A threonine near the start of one target helix offers both its backbone and its hydroxyl for hydrogen bonds to a single binder aspartate. The target is a MarR transcriptional regulator from Actinomycetes, and the binder is a helical minibinder of 70 residues. All structures here are predicted, and the verdicts on binding are computed from them rather than measured.

Target sequence: MRVTDVDPITRVRQSLQRQVVAAVLGNEKVARAHGLLVTDLQTLHLLVLREDVRTPSQISDATGMPTSTVTKLIDRLETAGYVRRRPDPADRRKTVLELVAESIAPLRVLYGRTDQEFDDLSRQFTDSELDTVARYLDAVSGFYQIDRLRP

Starting binder: SLAERFAELAATASTDEEFREAYKLAWRVLLRYDEARESGGEPSAELREAAAGAVVFLSEEFFRSLRRRR

Predicted structure:
Amino acid sequence: MRVTDVDPITRVRQSLQRQVVAAVLGNEKVARAHGLLVTDLQTLHLLVLREDVRTPSQISDATGMPTSTVTKLIDRLETAGYVRRRPDPADRRKTVLELVAESIAPLRVLYGRTDQEFDDLSRQFTDSELDTVARYLDAVSGFYQIDRLRP
Amino acid sequence: SLAERFAELAATASTDEEFREAYKLAWRVLLRYDEARESGGEPSAELREAAAGAVVFLSEEFFRSLRRRR
């Protein structure tokens, strides 16, 4: 008797696939709403979280993006009003990025709410259940590599 | 392909260097995704799935960066 349920293995696989799709759609929707590319939004996230990353070369080193790509990205963020270029107080020949707090604030609220909502959802589960989920997700990552090698 | 290399490294990374390399590969996946979208075309299903994985990976690496892994 299948009481409206697919088996647990199939349920978990389908749920994981939906989560992956939702992550892309959610980030792209936020980016589009602010006139940004996905990489632009991710770079703002990086700058908000890493106070030690504030120059084009630091962004390039941290992300692996070519310097020319980083420069174009910074131009977009500056044009959109999220960052400003300022002289480095320690070396006025260098440029550092200043985050524009008023422009960033709505994104900070969105990200903070998203993190809090995720944590609140997780609290519906026991520590043991969450440990099991984490082990499964780690194992699935390895499975994709093995499956890719099979004809 | 870039998508395959990211998926493989993200799945197998265990050292700080491997995680850093996976982190950089995630950014390259997102750049390729944006390029496809900007060109007016649709990213392939493979690229779209890799981009989703990259977004998730970058989010998880933020939480890991609060605690150094060994």

Every mutation is made in the binder, on the running best. We begin with Glu8 to Gln, at a helix 1 position with no steady hold on the target. I'd call this neutral for predicted binding. The pose shifts, but glutamine finds no partner either, and the starting design stays.

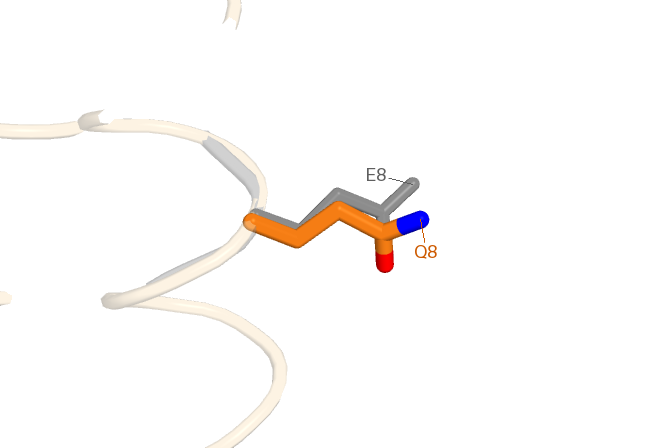
Glu8 to Gln, with the old binder laid onto the new pose, the old side chain gray and the new orange; target residues, otherwise blue, are too distant to draw. Each close-up shows one of several predicted models, with close polar atoms joined by dashes; the discussion ignores those that don't recur across predictions.

The next design combines Ala11 to His, Trp27 to Ser, Glu38 to Leu and Glu49 to Tyr. On helix 2, Trp27 rests against target Gln42, Thr43, Thr63 and Met65, and Glu38 against target Leu37. The model suggests that affinity is lower than before. Ser27 keeps only target Thr63, so the missing ring is a plausible cause.

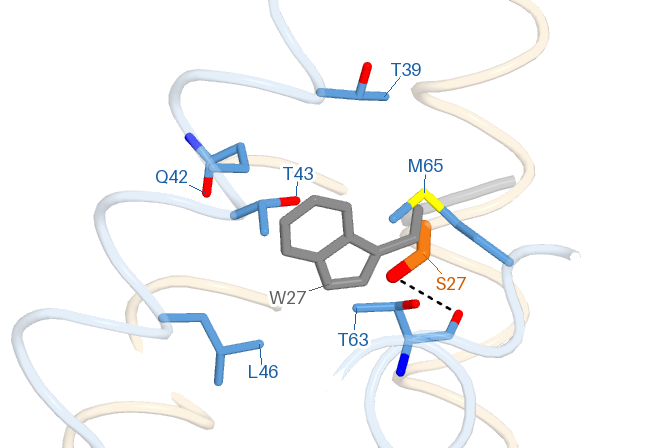
Trp27 to Ser, beside target Gln42, Thr43, Thr63 and Met65.

Now take Lys24 to Arg, Arg37 to Asn, Phe62 to Tyr and Phe63 to Ile. Lys24 hydrogen-bonds to the backbone of target Asp61, Arg37 forms a salt bridge with target Glu28, and Phe62 meets target Leu49. In this variant, predicted recognition about equals that of the running best. Arg24 keeps the backbone bond and Asn37 hydrogen-bonds to target Glu28, which may preserve enough.

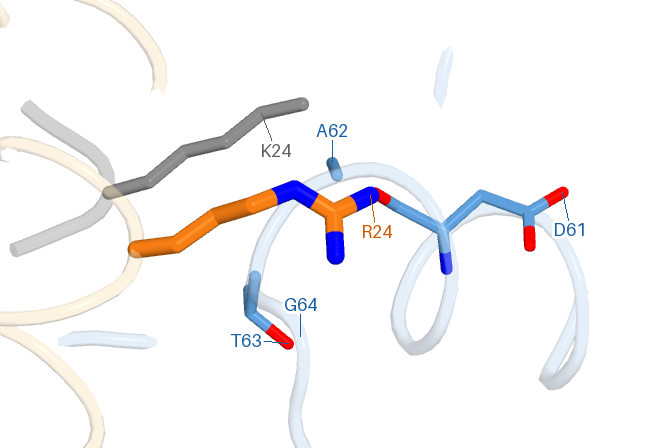
Lys24 to Arg, beside target Asp61, Thr63 and Gly64.

Asp34 to Gln comes with Leu58 to Phe and Phe63 to Tyr. Asp34 bonds to the backbone of target Val38 and Thr39 and to the latter's hydroxyl, while Leu58 touches target Gln42. I'd call this set a loser for predicted binding. Gln34 keeps those bonds, but a short, negative side chain may better suit a helix's partially positive start.

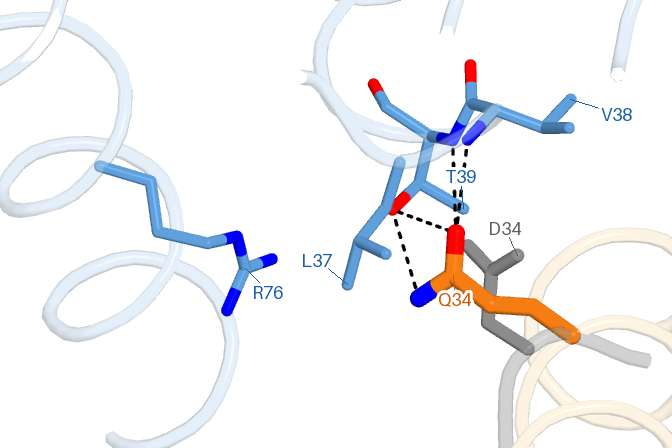
Asp34 to Gln, beside target Leu37, Val38 and Thr39.

Consider Glu8 to Ser, Leu31 to Ala and Glu38 to Asp. Leu31 nestles among target Thr39, Met65 and Thr69, and Glu38 leans on target Leu37. The model suggests far lower affinity. No reliable pose emerges, so blaming the lost leucine surface is only an inference.

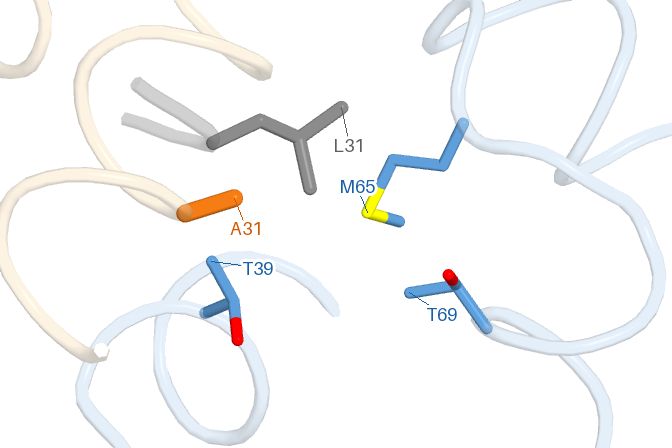
Leu31 to Ala, beside target Thr39, Met65 and Thr69.

Another design joins Glu8 to Asp, Leu30 to Gly and Leu31 to Ile. Leu30 covers target Val38 and Gln42, next to the patch under Leu31. Predicted recognition is far poorer than in the running best. The pose is too uncertain to read, but glycine and beta-branched isoleucine could weaken both helix and fit.

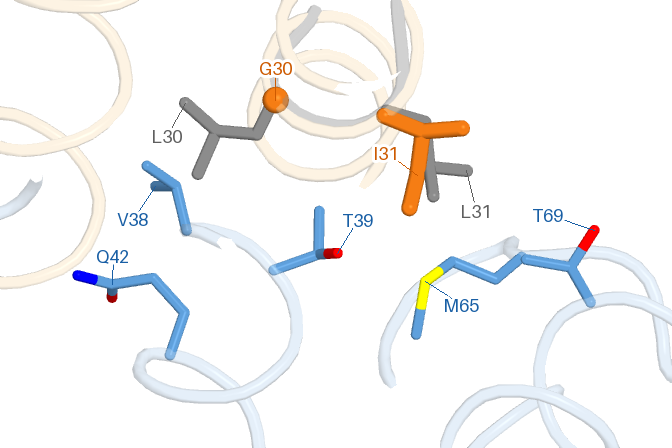
Leu30 to Gly and Leu31 to Ile, laid onto the earlier pose beside target Val38, Gln42 and Met65.

Next come Tyr33 to Arg, Asp34 to Gln, Glu38 to Thr and Val56 to Met. Tyr33 hydrogen-bonds to target Glu28 and touches target Val38, while Asp34 and Glu38 both meet target Leu37. I'd expect a loser for binding. Arg33 gains a salt bridge to target Glu28, but Thr38 makes no lasting contact and binder Leu31 leaves target Thr39 and Met65. The lost packing may outweigh the new charge pair.

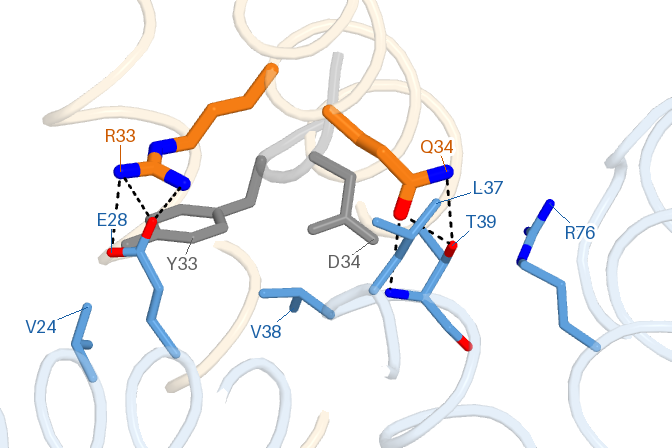
Tyr33 to Arg and Asp34 to Gln, beside target Glu28, Val38 and Thr39.

Glu8 to Arg, Ala52 to Gly and Ser65 to Trp all replace residues without steady target contacts, the latter two on helix 3. The model suggests higher affinity, making this the running best. Trp65 grazes target Leu49, and Gly52 skims target Val20, Val21 and Val24. Binder Ala51 and Val55 now reach target Val24 and Ala23, so losing a methyl may let the helices draw closer, though no mutation is isolated.

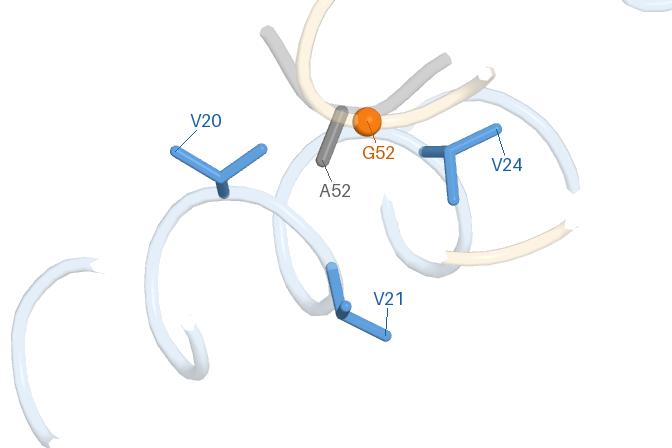
Ala52 to Gly, beside target Val20, Val21 and Val24.

On that background, try Trp27 to Tyr, Arg67 to Val and Arg68 to Ala. Only Trp27 engages the target, around Gln42 and Met65. Computed recognition roughly matches the running best, which stays. Tyr27 retains target Gln42, Thr63 and Met65 and bonds to the Gln42 backbone, suggesting that a smaller ring suffices.

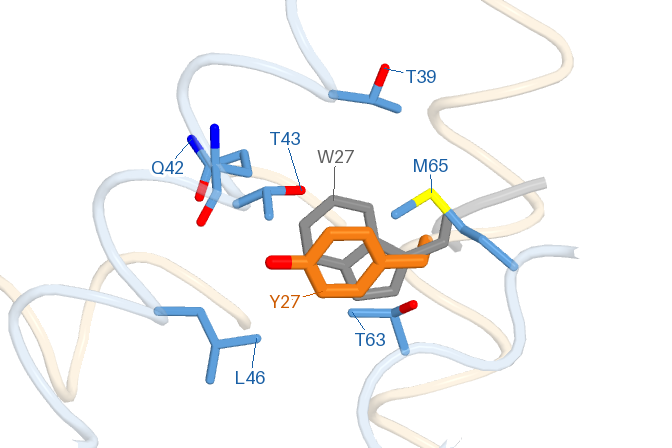
Trp27 to Tyr, beside target Gln42, Thr63 and Met65.

Glu49 to Phe changes a single helix 3 residue lying against target Val21. I'd call it a winner for predicted binding, and it is carried forward. Phe49 spreads across target Gln17, Val20 and Val21, a largely nonpolar patch that probably prefers a ring to a charge.

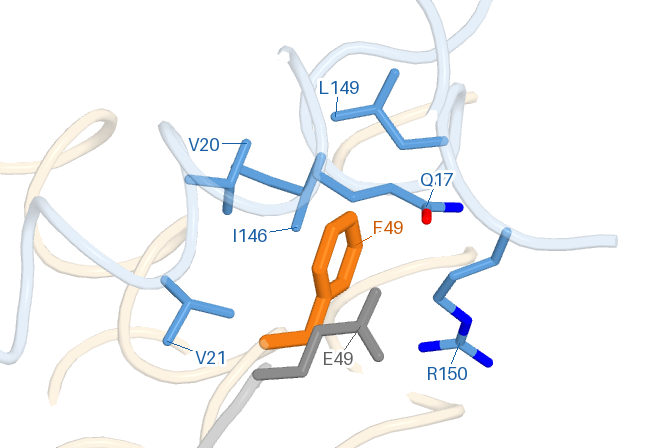
Glu49 to Phe, beside target Gln17, Val20 and Val21.

Now combine Leu30 to Val, Arg37 to Asn, Arg67 to Val and Arg70 to Met. Leu30 touches target Val38, while Arg37 and Arg67 form salt bridges with target Glu28 and Asp115. The model suggests that affinity falls. Val30 still reaches target Val38, but both salt bridges disappear, which may contribute, although Asn37 was tolerated earlier.

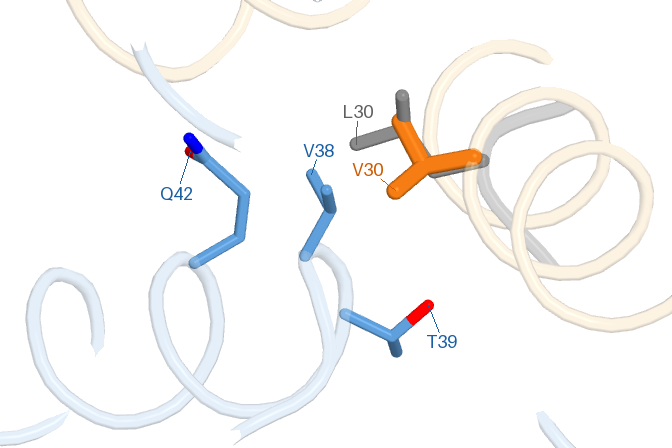
Leu30 to Val, beside target Val38, Thr39 and Gln42.

Phe49 to Tyr adds a hydroxyl to the ring covering target Gln17, Val20 and Val21. Predicted recognition is about equal to that of the running best, so Phe49 stays. Tyrosine covers the same residues, and its hydroxyl apparently adds little.

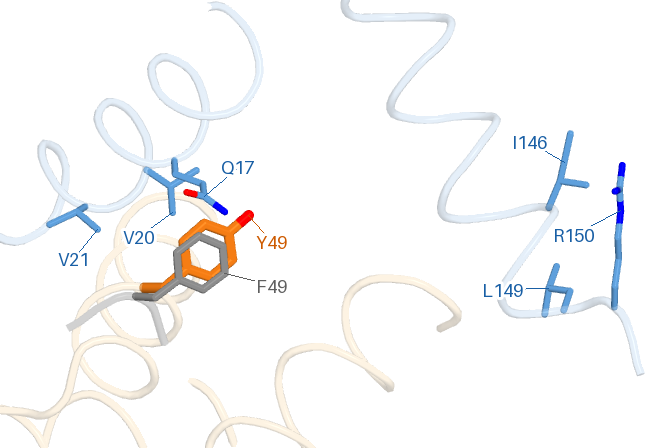
Phe49 to Tyr, beside target Gln17, Val20 and Val21.

Phe49 to Ser puts a small polar group over that same patch. I'd call this a loser for modelled binding. Serine only brushes the two valines, supporting the idea that nonpolar bulk matters here.

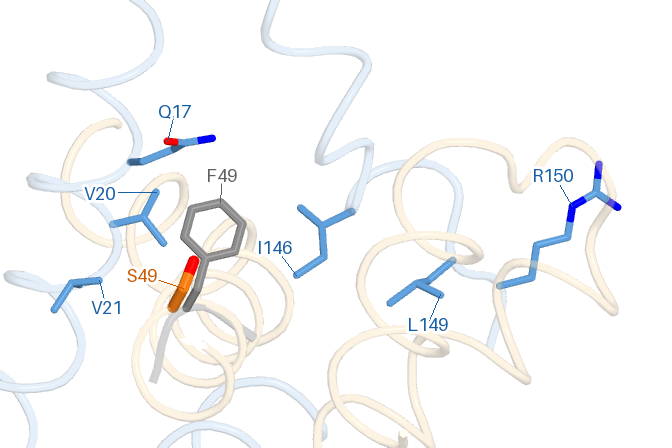
Phe49 to Ser, beside target Gln17, Val20 and Val21.

With Phe6 to Leu, Phe19 to Ser and Trp27 to Leu, only the tryptophan starts at the interface, against target Gln42, Thr43, Leu46, Thr63 and Met65. The model puts affinity lower than before. Leu27 holds just target Thr63, again suggesting a need for a ring, though replacing the phenylalanines could also disturb the binder's fold.

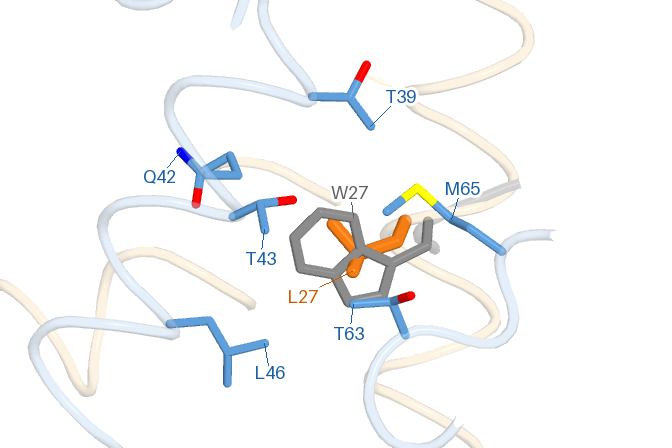
Trp27 to Leu, beside target Gln42, Thr63 and Met65.

Next are Tyr23 to Phe, Trp27 to Phe, Leu58 to Ile and Leu66 to Arg. Trp27 fills its usual site, Tyr23 and Leu58 make glancing contacts, and Leu66 meets target Tyr111. Predicted recognition improves, and this design becomes the running best. Phe27 keeps target Gln42, Thr63 and Met65. In a shifted pose, binder Phe62, Trp65 and Arg66 gather around target Leu49, which may explain the gain without singling out one mutation.

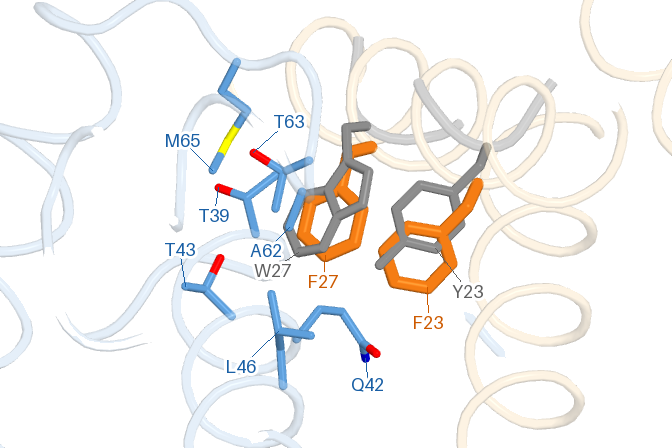
Trp27 to Phe and Tyr23 to Phe, beside target Gln42, Leu46, Ala62 and Met65.

Take Tyr33 to Asn, Gly52 to Tyr and Arg66 to Met. Tyr33 spans target Val24, Glu28 and Val38, Gly52 lies near target Val24, and Arg66 touches target Leu49. I'd call this a heavy loser for predicted binding. Asn33 loses its hold, binder Leu31 slips off target Thr39 and Met65, and Tyr52 meets target Val24, possibly wedging the helices apart.

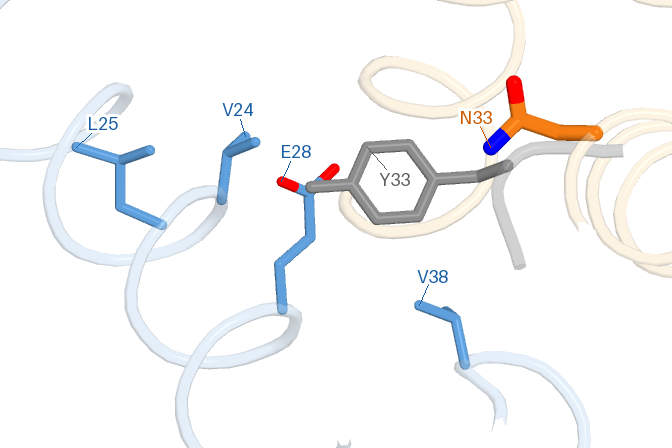
Tyr33 to Asn, beside target Val24, Glu28 and Val38.

Another design carries Ala26 to Phe, Phe49 to Glu, Gly52 to Ala and Trp65 to Phe. Phe49 and Gly52 face the surface around target Val20, and Trp65 covers target Leu46, Leu49 and Arg50. The model suggests much lower affinity. Phe26 gains target Gln42, but Glu49 hardly reaches the target, Phe65 disengages, and binder Ala51 and Val55 lose their packing. Helix 3 seems to loosen along its length.

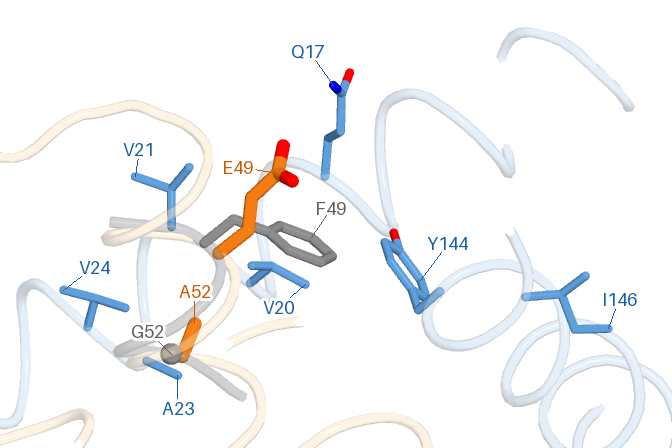
Phe49 to Glu and Gly52 to Ala, beside target Gln17, Val20 and Val24.

Phe49 to Ile replaces the ring that now contacts target Gln17, Val20, Ile146 and Leu149. Computed recognition is level with the running best, and Phe49 remains. Isoleucine makes only light contacts, which don't readily explain the tie, but a sizeable nonpolar group may be enough.

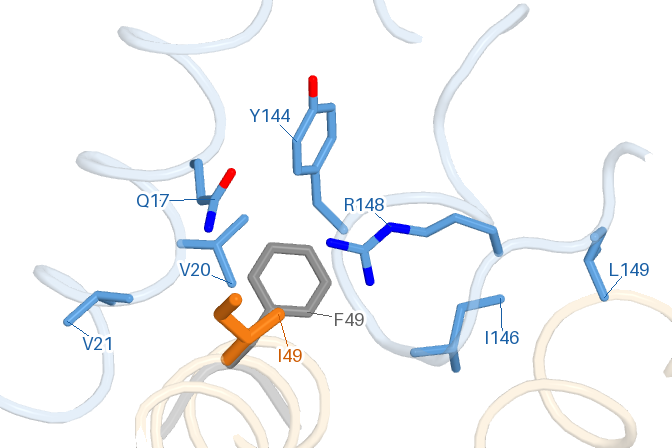
Phe49 to Ile, beside target Gln17, Val20 and Ile146.

The overall best carries Glu8 to Arg, Tyr23 to Phe, Trp27 to Phe, Glu49 to Phe, Ala52 to Gly, Leu58 to Ile, Ser65 to Trp and Leu66 to Arg. It has a confidently modelled interface and is predicted to bind far better than the start.

Final binder: SLAERFARLAATASTDEEFREAFKLAFRVLLRYDEARESGGEPSAELRFAAGGAVVFISEEFFRWRRRRR

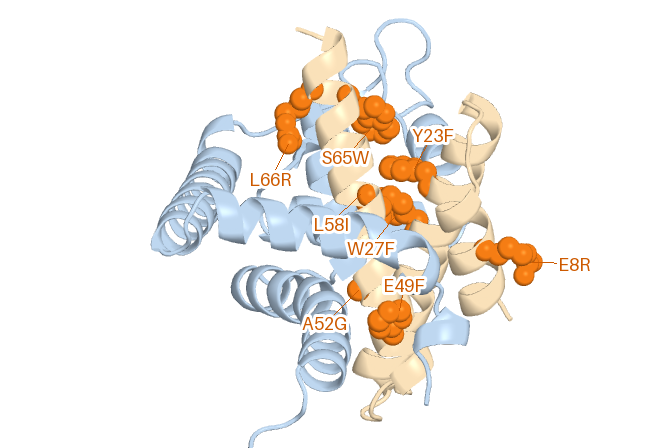
The final complex, with the target pale blue, the binder pale orange and side chains that differ from the start as orange spheres.

On binder helix 2, the predictions favor an aromatic ring at 27 against target Gln42, Thr63 and Met65, and leucines at 30 and 31 over target Val38 and Thr39. They also favor Tyr33 beside target Glu28, and Asp34 bonded to target Thr39. Designs that shrink the side chains at 30, 31 or 33, remove the ring at 27 or put glutamine at 34 fare worse, though always alongside other mutations.

On helix 3, the best-isolated preference is for a large, mostly nonpolar side chain at 49, facing target Val20: Phe, Tyr or Ile rather than Glu or Ser. More tentatively, the predictions favor glycine at 52, where the helices approach closely, and Phe62, Trp65 and Arg66 clustered around target Leu49.